# Redesigning a nanobody against a (2Fe-2S)-binding protein

The target is a (2Fe-2S)-binding protein from unclassified Synechococcales.

Target sequence: MPTIKFVNEDKQVVAADGANLRFKALENGVDIYKLMGKLTNCGGYGQCATCLVEVTEGLENLSPKTAFEERKLKRKPENYRLACQALVNGPVSIKTKPGG

Starting nanobody, numbered sequentially along the chain: QVQLQESGGGLVQAGGSLRLSCAAAGRTSSIAEDGWFRQAPGKEREFVGTMIVFTGNTYYADSVKGRFIISRDNAKNTVYLQMNSLKPEDTAVYYCAADPYDYYSGGSYIYWGQGTQVTVSS

Structure prediction before any mutation:
């Protein structure tokens, strides 16, 4: 069973293969906001991707980036993902609210 | 099919208060996050605040922090925006938004209300 480690929250949770990263965080009291507009540089209504996380370990254990992620994270490091778009298929360590 | 309907807008004097409501109509699914946005004439829609439904935790734009409070009545599937110490610059159409608890990846769709006008006079 994959283990998700939320570094900043000092939490570890067990998830089934294919679990949605953001929903698993929310179920376990790790707030990953999606609707905040202030943390993203986008001009669209409700199109801002504010569920940004940094994958500190196990990047290869997440589902491939979606087309939406490729567009929104074009200028971000490769280990940045949108938690709402990432499915967990193995052990992973996650840092919420990466440095900007 | 889900529709969001804002209510509670109106005309109010500076320093006054209003409470906005956003009720889901139709067959509703689980909501992961509720948000409030506003748009003044000639300006882009701006973020006001948001709430994670599961935890009740909130986050607010700096311009409204300490004056606006989001709350939720889960039994009524209704989210509220309590607006206190209102200023003329709070004048805008206020929109609620809801992010459904959608298990499918790539499902980034957000439900939006039609908006309610808030006008703050001096």
């Amino acid at each position: 069973m994959p283990t998700i480690k939320f570094v900043n929250e000092d939490k570890q949770v067990v998830a089934a293969d294919g679990a949605n990263l953001r929903f698993k965080a929310l179920e376990n009291g790790v707030d990953i906001y999606k609707l905040m507009g202030k943390l993203t540089n986008c001009g669209g209504y409700g199109q801002c991707a504010t569920c940004l996380v940094e994958v500190t370990e196990g990047l290869e254990n997440l589902s491939p980036k979606t087309a939406f992620e490729e567009r929104k994270l074009k200028r971000k490091p490769e280990n940045y993902r949108l938690a709402c778009q990432a499915l967990v298929n193995g052990p992973v360590s996650i840092k919420t609210k990466p440095g900007g | 099919q889900v529709q969001l309907q804002e209510s509670g807008g109106g005309l109010v004097q500076a320093g006054g208060s209003l409470r906005l409501s956003c009720a889901a109509a139709g067959r509703t699914s689980s909501i992961a996050e509720d948000g409030w946005f506003r748009q003044a004439p000639g300006k882009e829609r701006e973020f006001v605040g948001t709430m994670i439904v599961f935890t009740g935790n909130t986050y607010y734009a700096d311009s409204v922090k300490g004056r606006f409070i989001i709350s939720r009545d889960n039994a009524k599937n209704t989210v509220y925006l309590q607006m206190n110490s209102l200023k003329p610059e709070d004048t805008a159409v206020y929109y609620c938004a809801a992010d459904p608890y959608d298990y499918y990846s790539g499902g980034s769709y957000i439900y939006w209300g039609q908006g309610t006008q808030v006008t703050v006079s001096s």

Every structure and binding outcome here comes from a prediction model, not from measurement.

## D34V + Y101R + G106Y

The nanobody's Y101 rests on target F23 and hydrogen bonds to E27, while its D34 and G106 graze target L35 and Q85. What happens when all three change?

The mutant is predicted to bind far more weakly, so the starting design stays the baseline. The model cannot place it reliably. Losing the ring against F23 may matter, as may crowding from the new tyrosine.

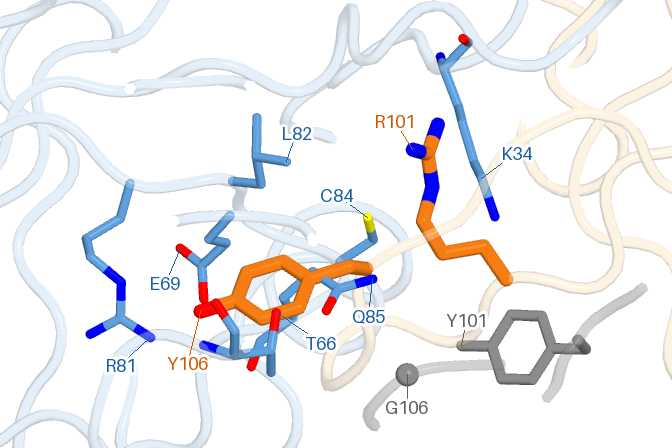
G106Y and Y101R on the earlier pose near target K34, C84 and Q85, with old side chains gray, new ones orange and target residues blue. In every panel, a dashed line is a polar contact in that particular model; the discussion ignores those that don't recur across predictions.

## D34E + G107A + S108E

Binder D34 brushes target L35, G107 brushes K34, and S108 brushes K34 and Q85. Do larger residues make a difference here?

Predicted binding is essentially unchanged, and the swaps are dropped. E34 still only grazes L35, A107 makes backbone hydrogen bonds to target K34 and Q85, and E108 meets F68. Binder I110 reaches target G46, but T55 loses its bond to target D31, so gains and losses may cancel.

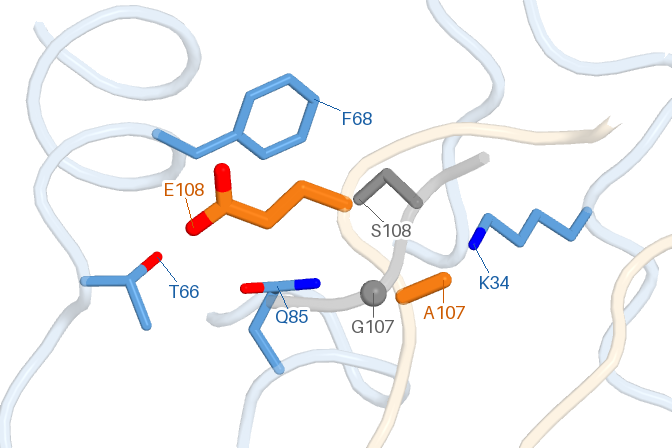
S108E and G107A beside target K34, F68 and Q85.

## T58V + S108V

Binder T58 lightly touches target Y33, as S108 does K34 and Q85. Can valine replace both?

The pair is predicted to destabilize the complex severely, leaving no dependable model of it, and is discarded. Both swaps remove a hydroxyl, but such faint contacts do not explain the result.

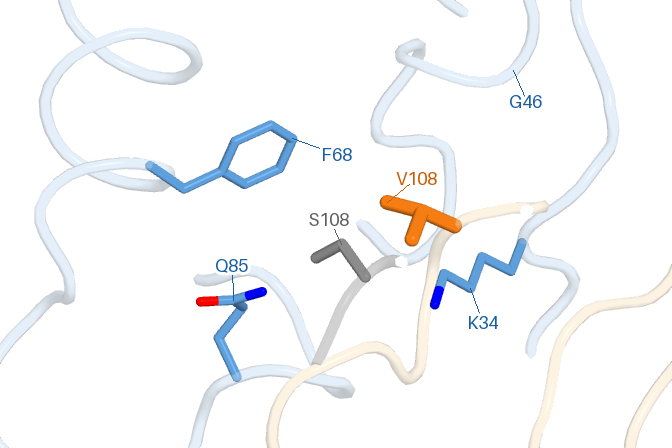
S108V on the earlier pose, near target K34, F68 and Q85.

## D99E + S108A

In CDR3, binder D99 forms salt bridges with target R22 and K34, and S108 skims K34 and Q85. What do a longer acid and an alanine do?

They are predicted to impair binding badly, and the baseline stands. The binder's position becomes uncertain. Glutamate keeps the charge, so its extra length may be the trouble, though S108A could contribute.

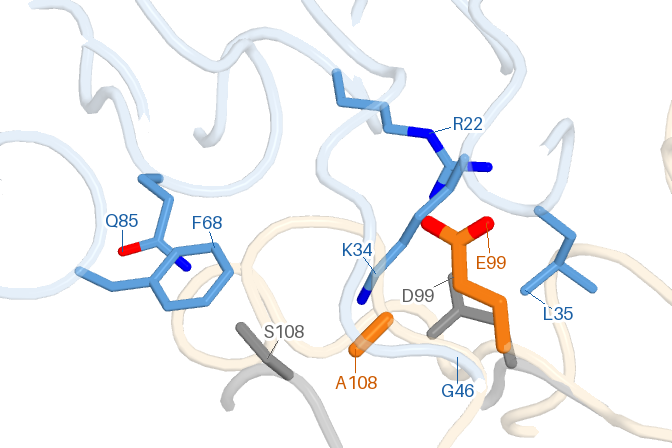
D99E and S108A on the earlier pose, with target R22, K34 and Q85.

## E33W + F54H + Y59L

Binder E33 pairs with target R22, lies along Y33, K34 and L35, and hydrogen bonds to the backbone of the latter two. Binder F54 covers target L26 and E27, and Y59 covers Y33 and M36. How does replacing all three go?

Much weaker binding is predicted, with no trustworthy arrangement, so nothing is kept. Tryptophan cannot reproduce the acid's salt bridge or its hold on the backbone NH groups, a plausible cause alongside the two altered aromatics.

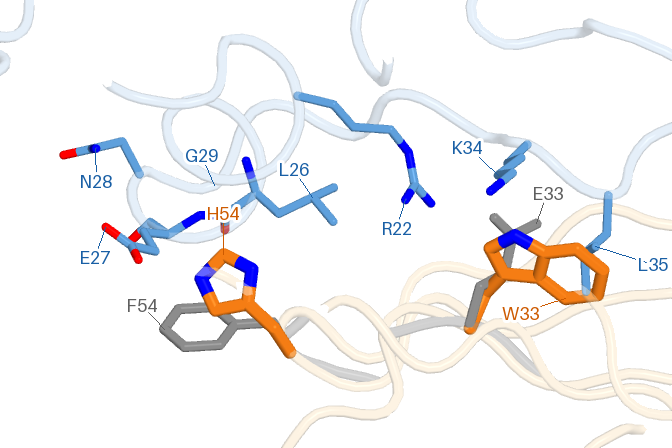
E33W and F54H on the earlier pose, with target R22, L26, E27, K34 and L35.

## T55S + G106K

Binder T55 hydrogen bonds to target D31, and G106 just reaches Q85. What comes of serine and lysine?

This mutant is predicted to bind more tightly and becomes the baseline. S55 preserves the bond to D31, while K106 lies against target T66 and L87. Lysine's long hydrocarbon stem offers surface that glycine lacks, which may account for the gain, although neither swap is tested alone.

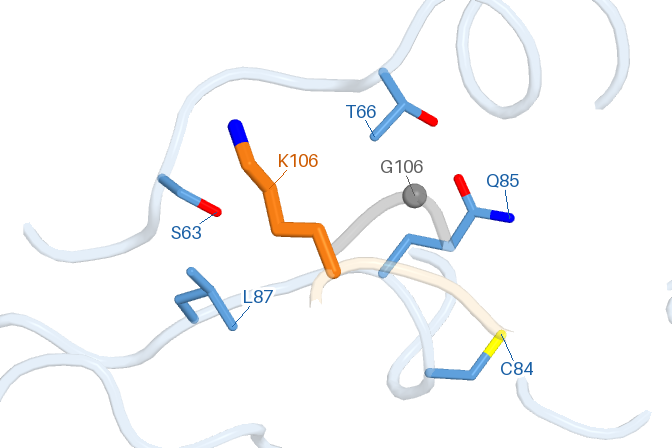
G106K near target T66, Q85 and L87, with the old binder laid onto the new pose.

## A32L + I52L + Y104F

Binder A32 touches target F23, I52 sits against L26, D31 and Y33, and Y104 meets G18 and A19. How do these nonpolar replacements fare?

Together they are predicted to stabilize the complex, and all three enter the baseline. L32 spans target F23 and L26, L52 keeps the same partners, and F104 adds target A16. Binder F54 also reaches F23, and Y101 reaches N20. Fuller coverage of the greasy helix face at F23 and L26 is a likely reason.

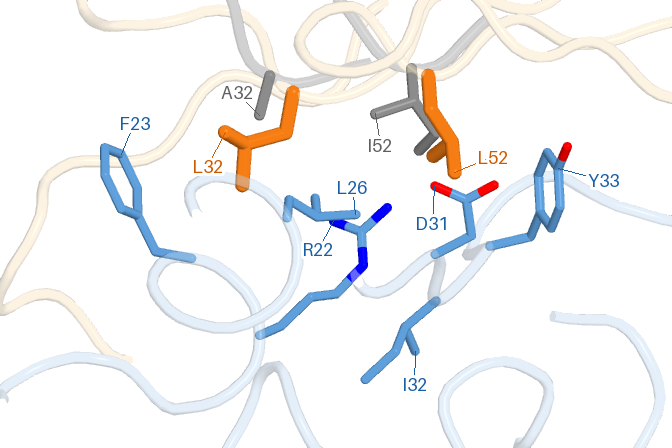
I52L and A32L with target F23, L26, D31 and Y33.

## L32A + S55T

Binder L32 now touches target F23 and L26, and S55 bonds to D31. What if both revert?

The reversal is predicted to impair binding and is rejected. T55 still bonds to D31, but A32 falls short of L26. Binder F54 loses target F23, and Y101 trades N20 for a hydrogen bond to E27. This supports a role for leucine at 32 without isolating it.

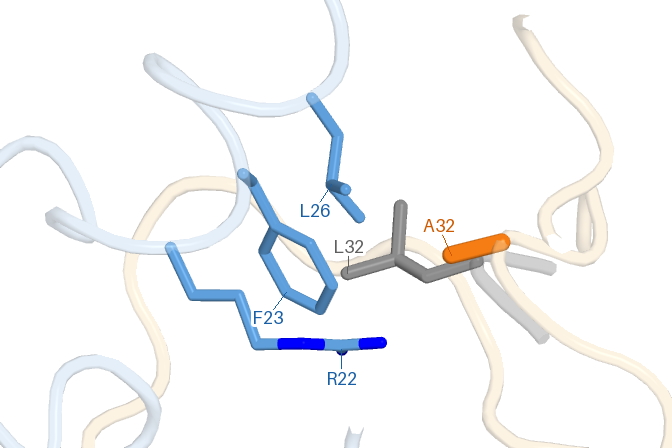
L32A beside target R22, F23 and L26.

## T58S + Y109M

Binder T58 and Y109 sit at the fringes of target Y33 and Q47, respectively. Do serine and methionine matter here?

The prediction is about level with the baseline, which is retained. S58 still grazes Y33, M109 finds no lasting partner, and binder F47 slips off target G37. These marginal contacts appear to contribute little.

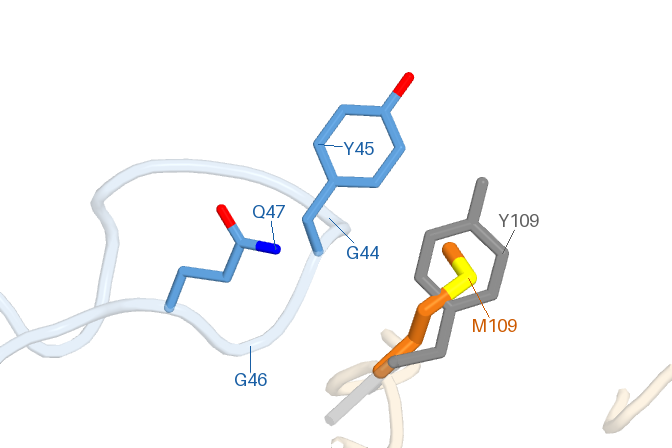
Y109M near target Y45, G46 and Q47.

## P100V + Y101L + S108E

Binder P100 has no consistent target contact, Y101 leans on target N20 and F23, and S108 makes a backbone hydrogen bond with K34. What follows from reworking this stretch of CDR3?

The swaps are predicted to improve binding and are carried forward. The binder shifts its seat. V100 still has no steady partner, and L101 keeps N20 and F23. E108 forms salt bridges with target R22 and K34, hydrogen bonds to N20 and touches C84. Binder D99 also gains target L35, and K106 makes a backbone hydrogen bond with N20.

Another acid at this basic patch is an appealing explanation. However, E108 met F68 in the earlier, neutral mutant, so its value probably depends on the surrounding loop.

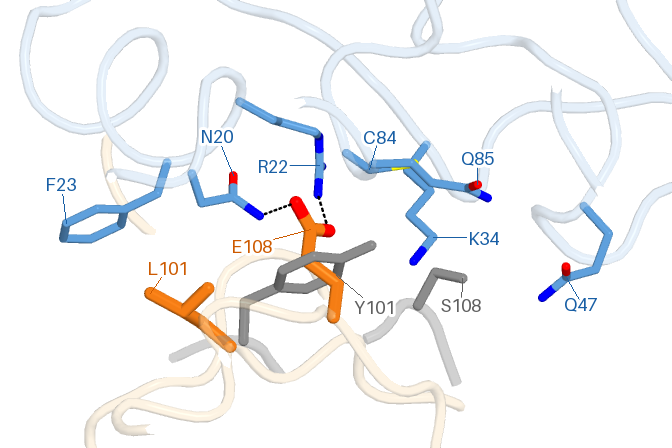
S108E and Y101L with target N20, R22, F23, K34 and C84.

## E33V + L52F + L101I

Binder E33 holds target R22 and the K34–L35 backbone, L52 nestles among L26, D31, I32 and Y33, and L101 meets N20 and F23. Can other hydrophobic residues fill these roles?

A steep drop in binding is predicted, without a credible docking, and the baseline is unchanged. Like tryptophan, valine at 33 removes the acid's polar bonds. Phenylalanine may also be too bulky for position 52.

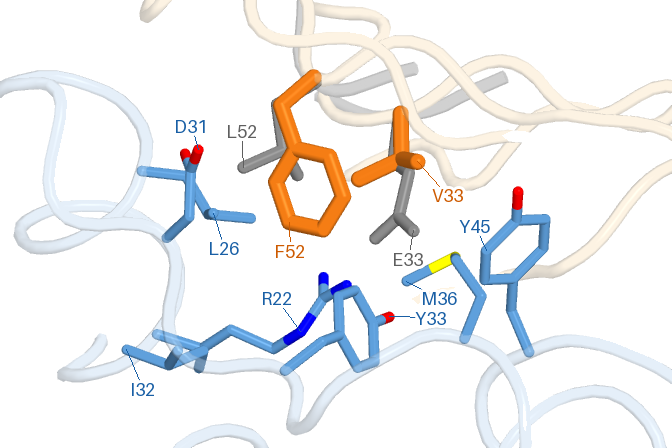
E33V and L52F on the earlier pose, with target R22, L26, I32 and Y33.

## F54Y + Y59S + D99E

Binder F54 lies over target F23, L26 and E27, Y59 touches Y33 and M36, and D99 bridges R22 and K34. What is the effect of changing them together?

The mutant is predicted to bind much more weakly and is set aside. Y54 and S59 keep their neighbors, though serine offers far less surface. E99 retains the salt bridge to K34 but loses R22. Binder E108 loses its bond to target N20, and I110 trades K34 for Y45. The longer acid may disturb the charged cluster.

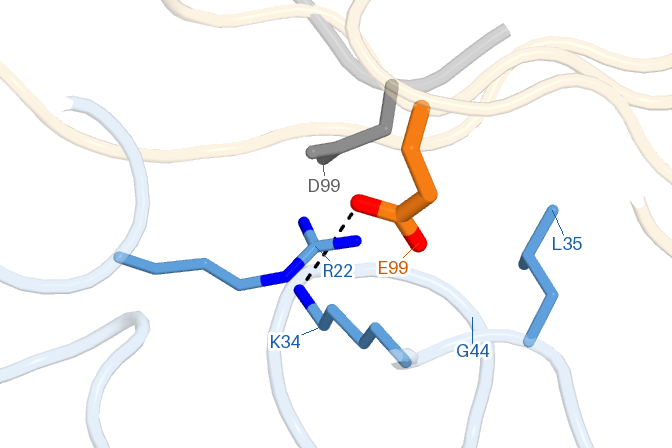
D99E with target R22, K34 and L35.

## E33A + D34F + N57Y

Binder E33 grips target R22 and the K34–L35 backbone, D34 skirts L35, and N57 hydrogen bonds to D31. How do alanine and two aromatics compare?

They are predicted to destabilize the complex greatly and are not adopted. No convincing binding mode emerges. Every mutant lacking E33 has ended this way, suggesting its carboxylate is an anchor, although each carries other swaps.

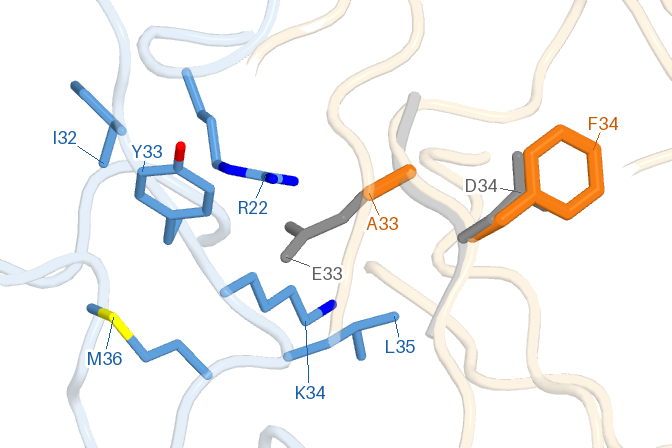
E33A and D34F on the earlier pose, with target R22, K34 and L35.

## T58D + D99E

Binder T58 now makes a backbone hydrogen bond with target Y33, and D99 pairs with R22 and K34. What happens with aspartate at 58 and glutamate at 99?

Predicted binding weakens sharply, so the baseline remains. Both positions keep their contacts, yet binder L52 loses target I32, E108 loses its bond to N20, and I110 loses K34. Glutamate may reach the same charges by displacing its neighbors, though D58 could share the blame.

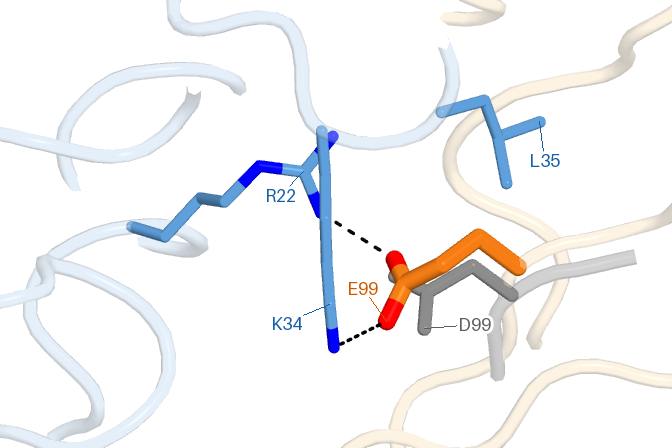
D99E beside target R22, K34 and L35.

## L32I + K106T

Binder L32 covers target F23 and L26, and K106 has a backbone hydrogen bond with N20. Do beta-branched residues suit these sites?

The pair is predicted to impair binding and is left behind. I32 keeps both partners, but the binder shifts, and T106 meets target Q85 and L87, with a backbone bond to Q85. Binder Y103 picks up target A19 and N20, and L101 picks up R22, while L52 loses I32 and E108 loses its N20 bond. The rearranged CDR3 apparently fits less well.

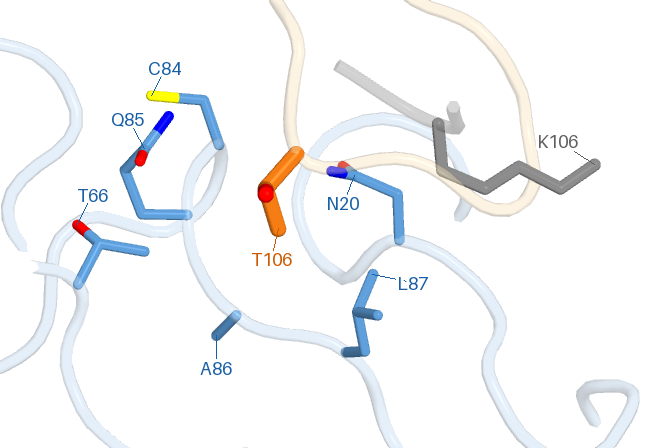
K106T near target N20, Q85 and L87, with the old binder laid onto the new pose.

## S55A + D99G + E108R

Binder S55 bonds to target D31, while D99 and E108 both pair with R22 and K34. How does the interface respond to these swaps?

Binding is predicted to be far weaker, with no reliable placement, and the mutant is dropped. It removes a hydroxyl and two acids and puts a positive charge by a positive patch, so repulsion probably compounds the lost bonds.

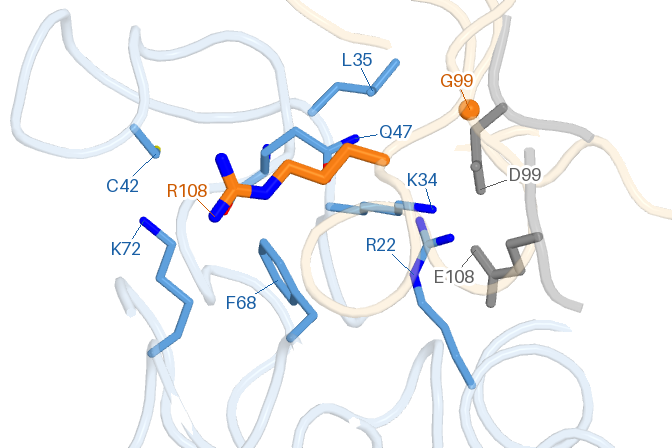
E108R and D99G on the earlier pose, with target R22, K34 and L35.

## Y59R + D99E

Binder Y59 rests against target Y33 and M36, and D99 bridges R22 and K34. What does arginine do alongside the longer acid?

The combination is predicted to destabilize the complex, and the baseline holds. R59 and E99 keep the same partners, but binder L52 loses target I32, T58 its bond to Y33, and E108 its bond to N20. D99E is never tested alone, yet every mutant carrying it fares worse, which points to side-chain length.

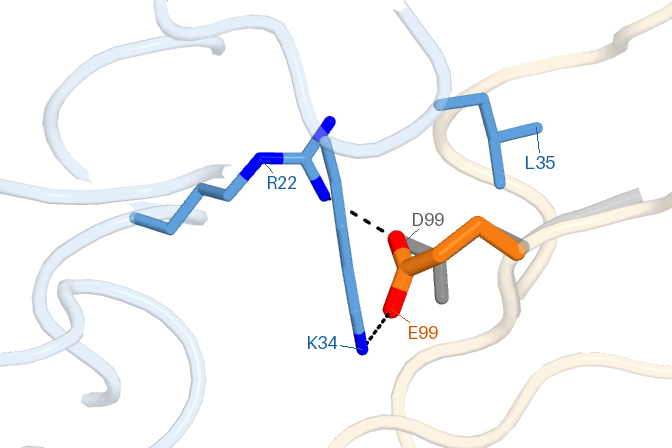
D99E shown with target R22, K34 and L35.

## What this target wants

The best design carries A32L + I52L + T55S + P100V + Y101L + Y104F + G106K + S108E. It is predicted to bind far more tightly than the start, with a confidently modelled interface.

Final sequence: QVQLQESGGGLVQAGGSLRLSCAAAGRTSSILEDGWFRQAPGKEREFVGTMLVFSGNTYYADSVKGRFIISRDNAKNTVYLQMNSLKPEDTAVYYCAADVLDYFSKGEYIYWGQGTQVTVSS

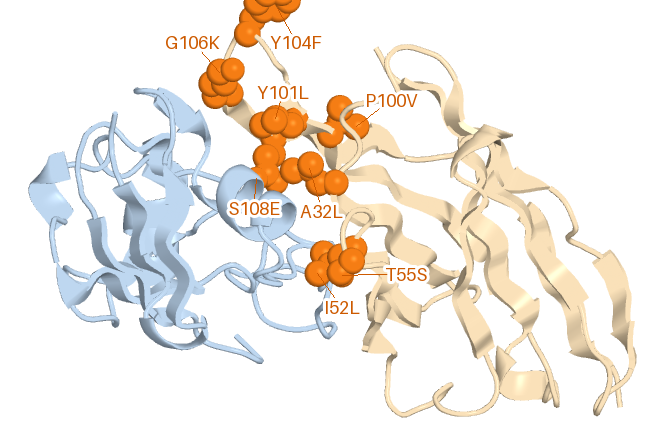
The final complex, with the target pale blue, the binder pale orange and side chains that differ from the start as orange spheres.

The predictions favor acids around target R22 and K34: glutamate at binder 33, which also holds the K34–L35 backbone, the shorter aspartate at 99, and glutamate at 108 alongside V100 and L101.

They favor nonpolar cover for the target's F23 and L26 helix face, supplied by binder L32, L52, F54 and L101. Along target Y33 to G37, binder F47, T50, Y59 and I110 provide further packing. Small hydrogen bond donors at binder 55 and 57 suit target D31, and the favored CDR3 keeps K106 and E108 bonded to target N20.

The changes to avoid, on these predictions, are replacing E33, lengthening or removing D99, shrinking L32 and placing a positive charge at 108. Because the swaps always come in groups, each of these single-position lessons remains an inference.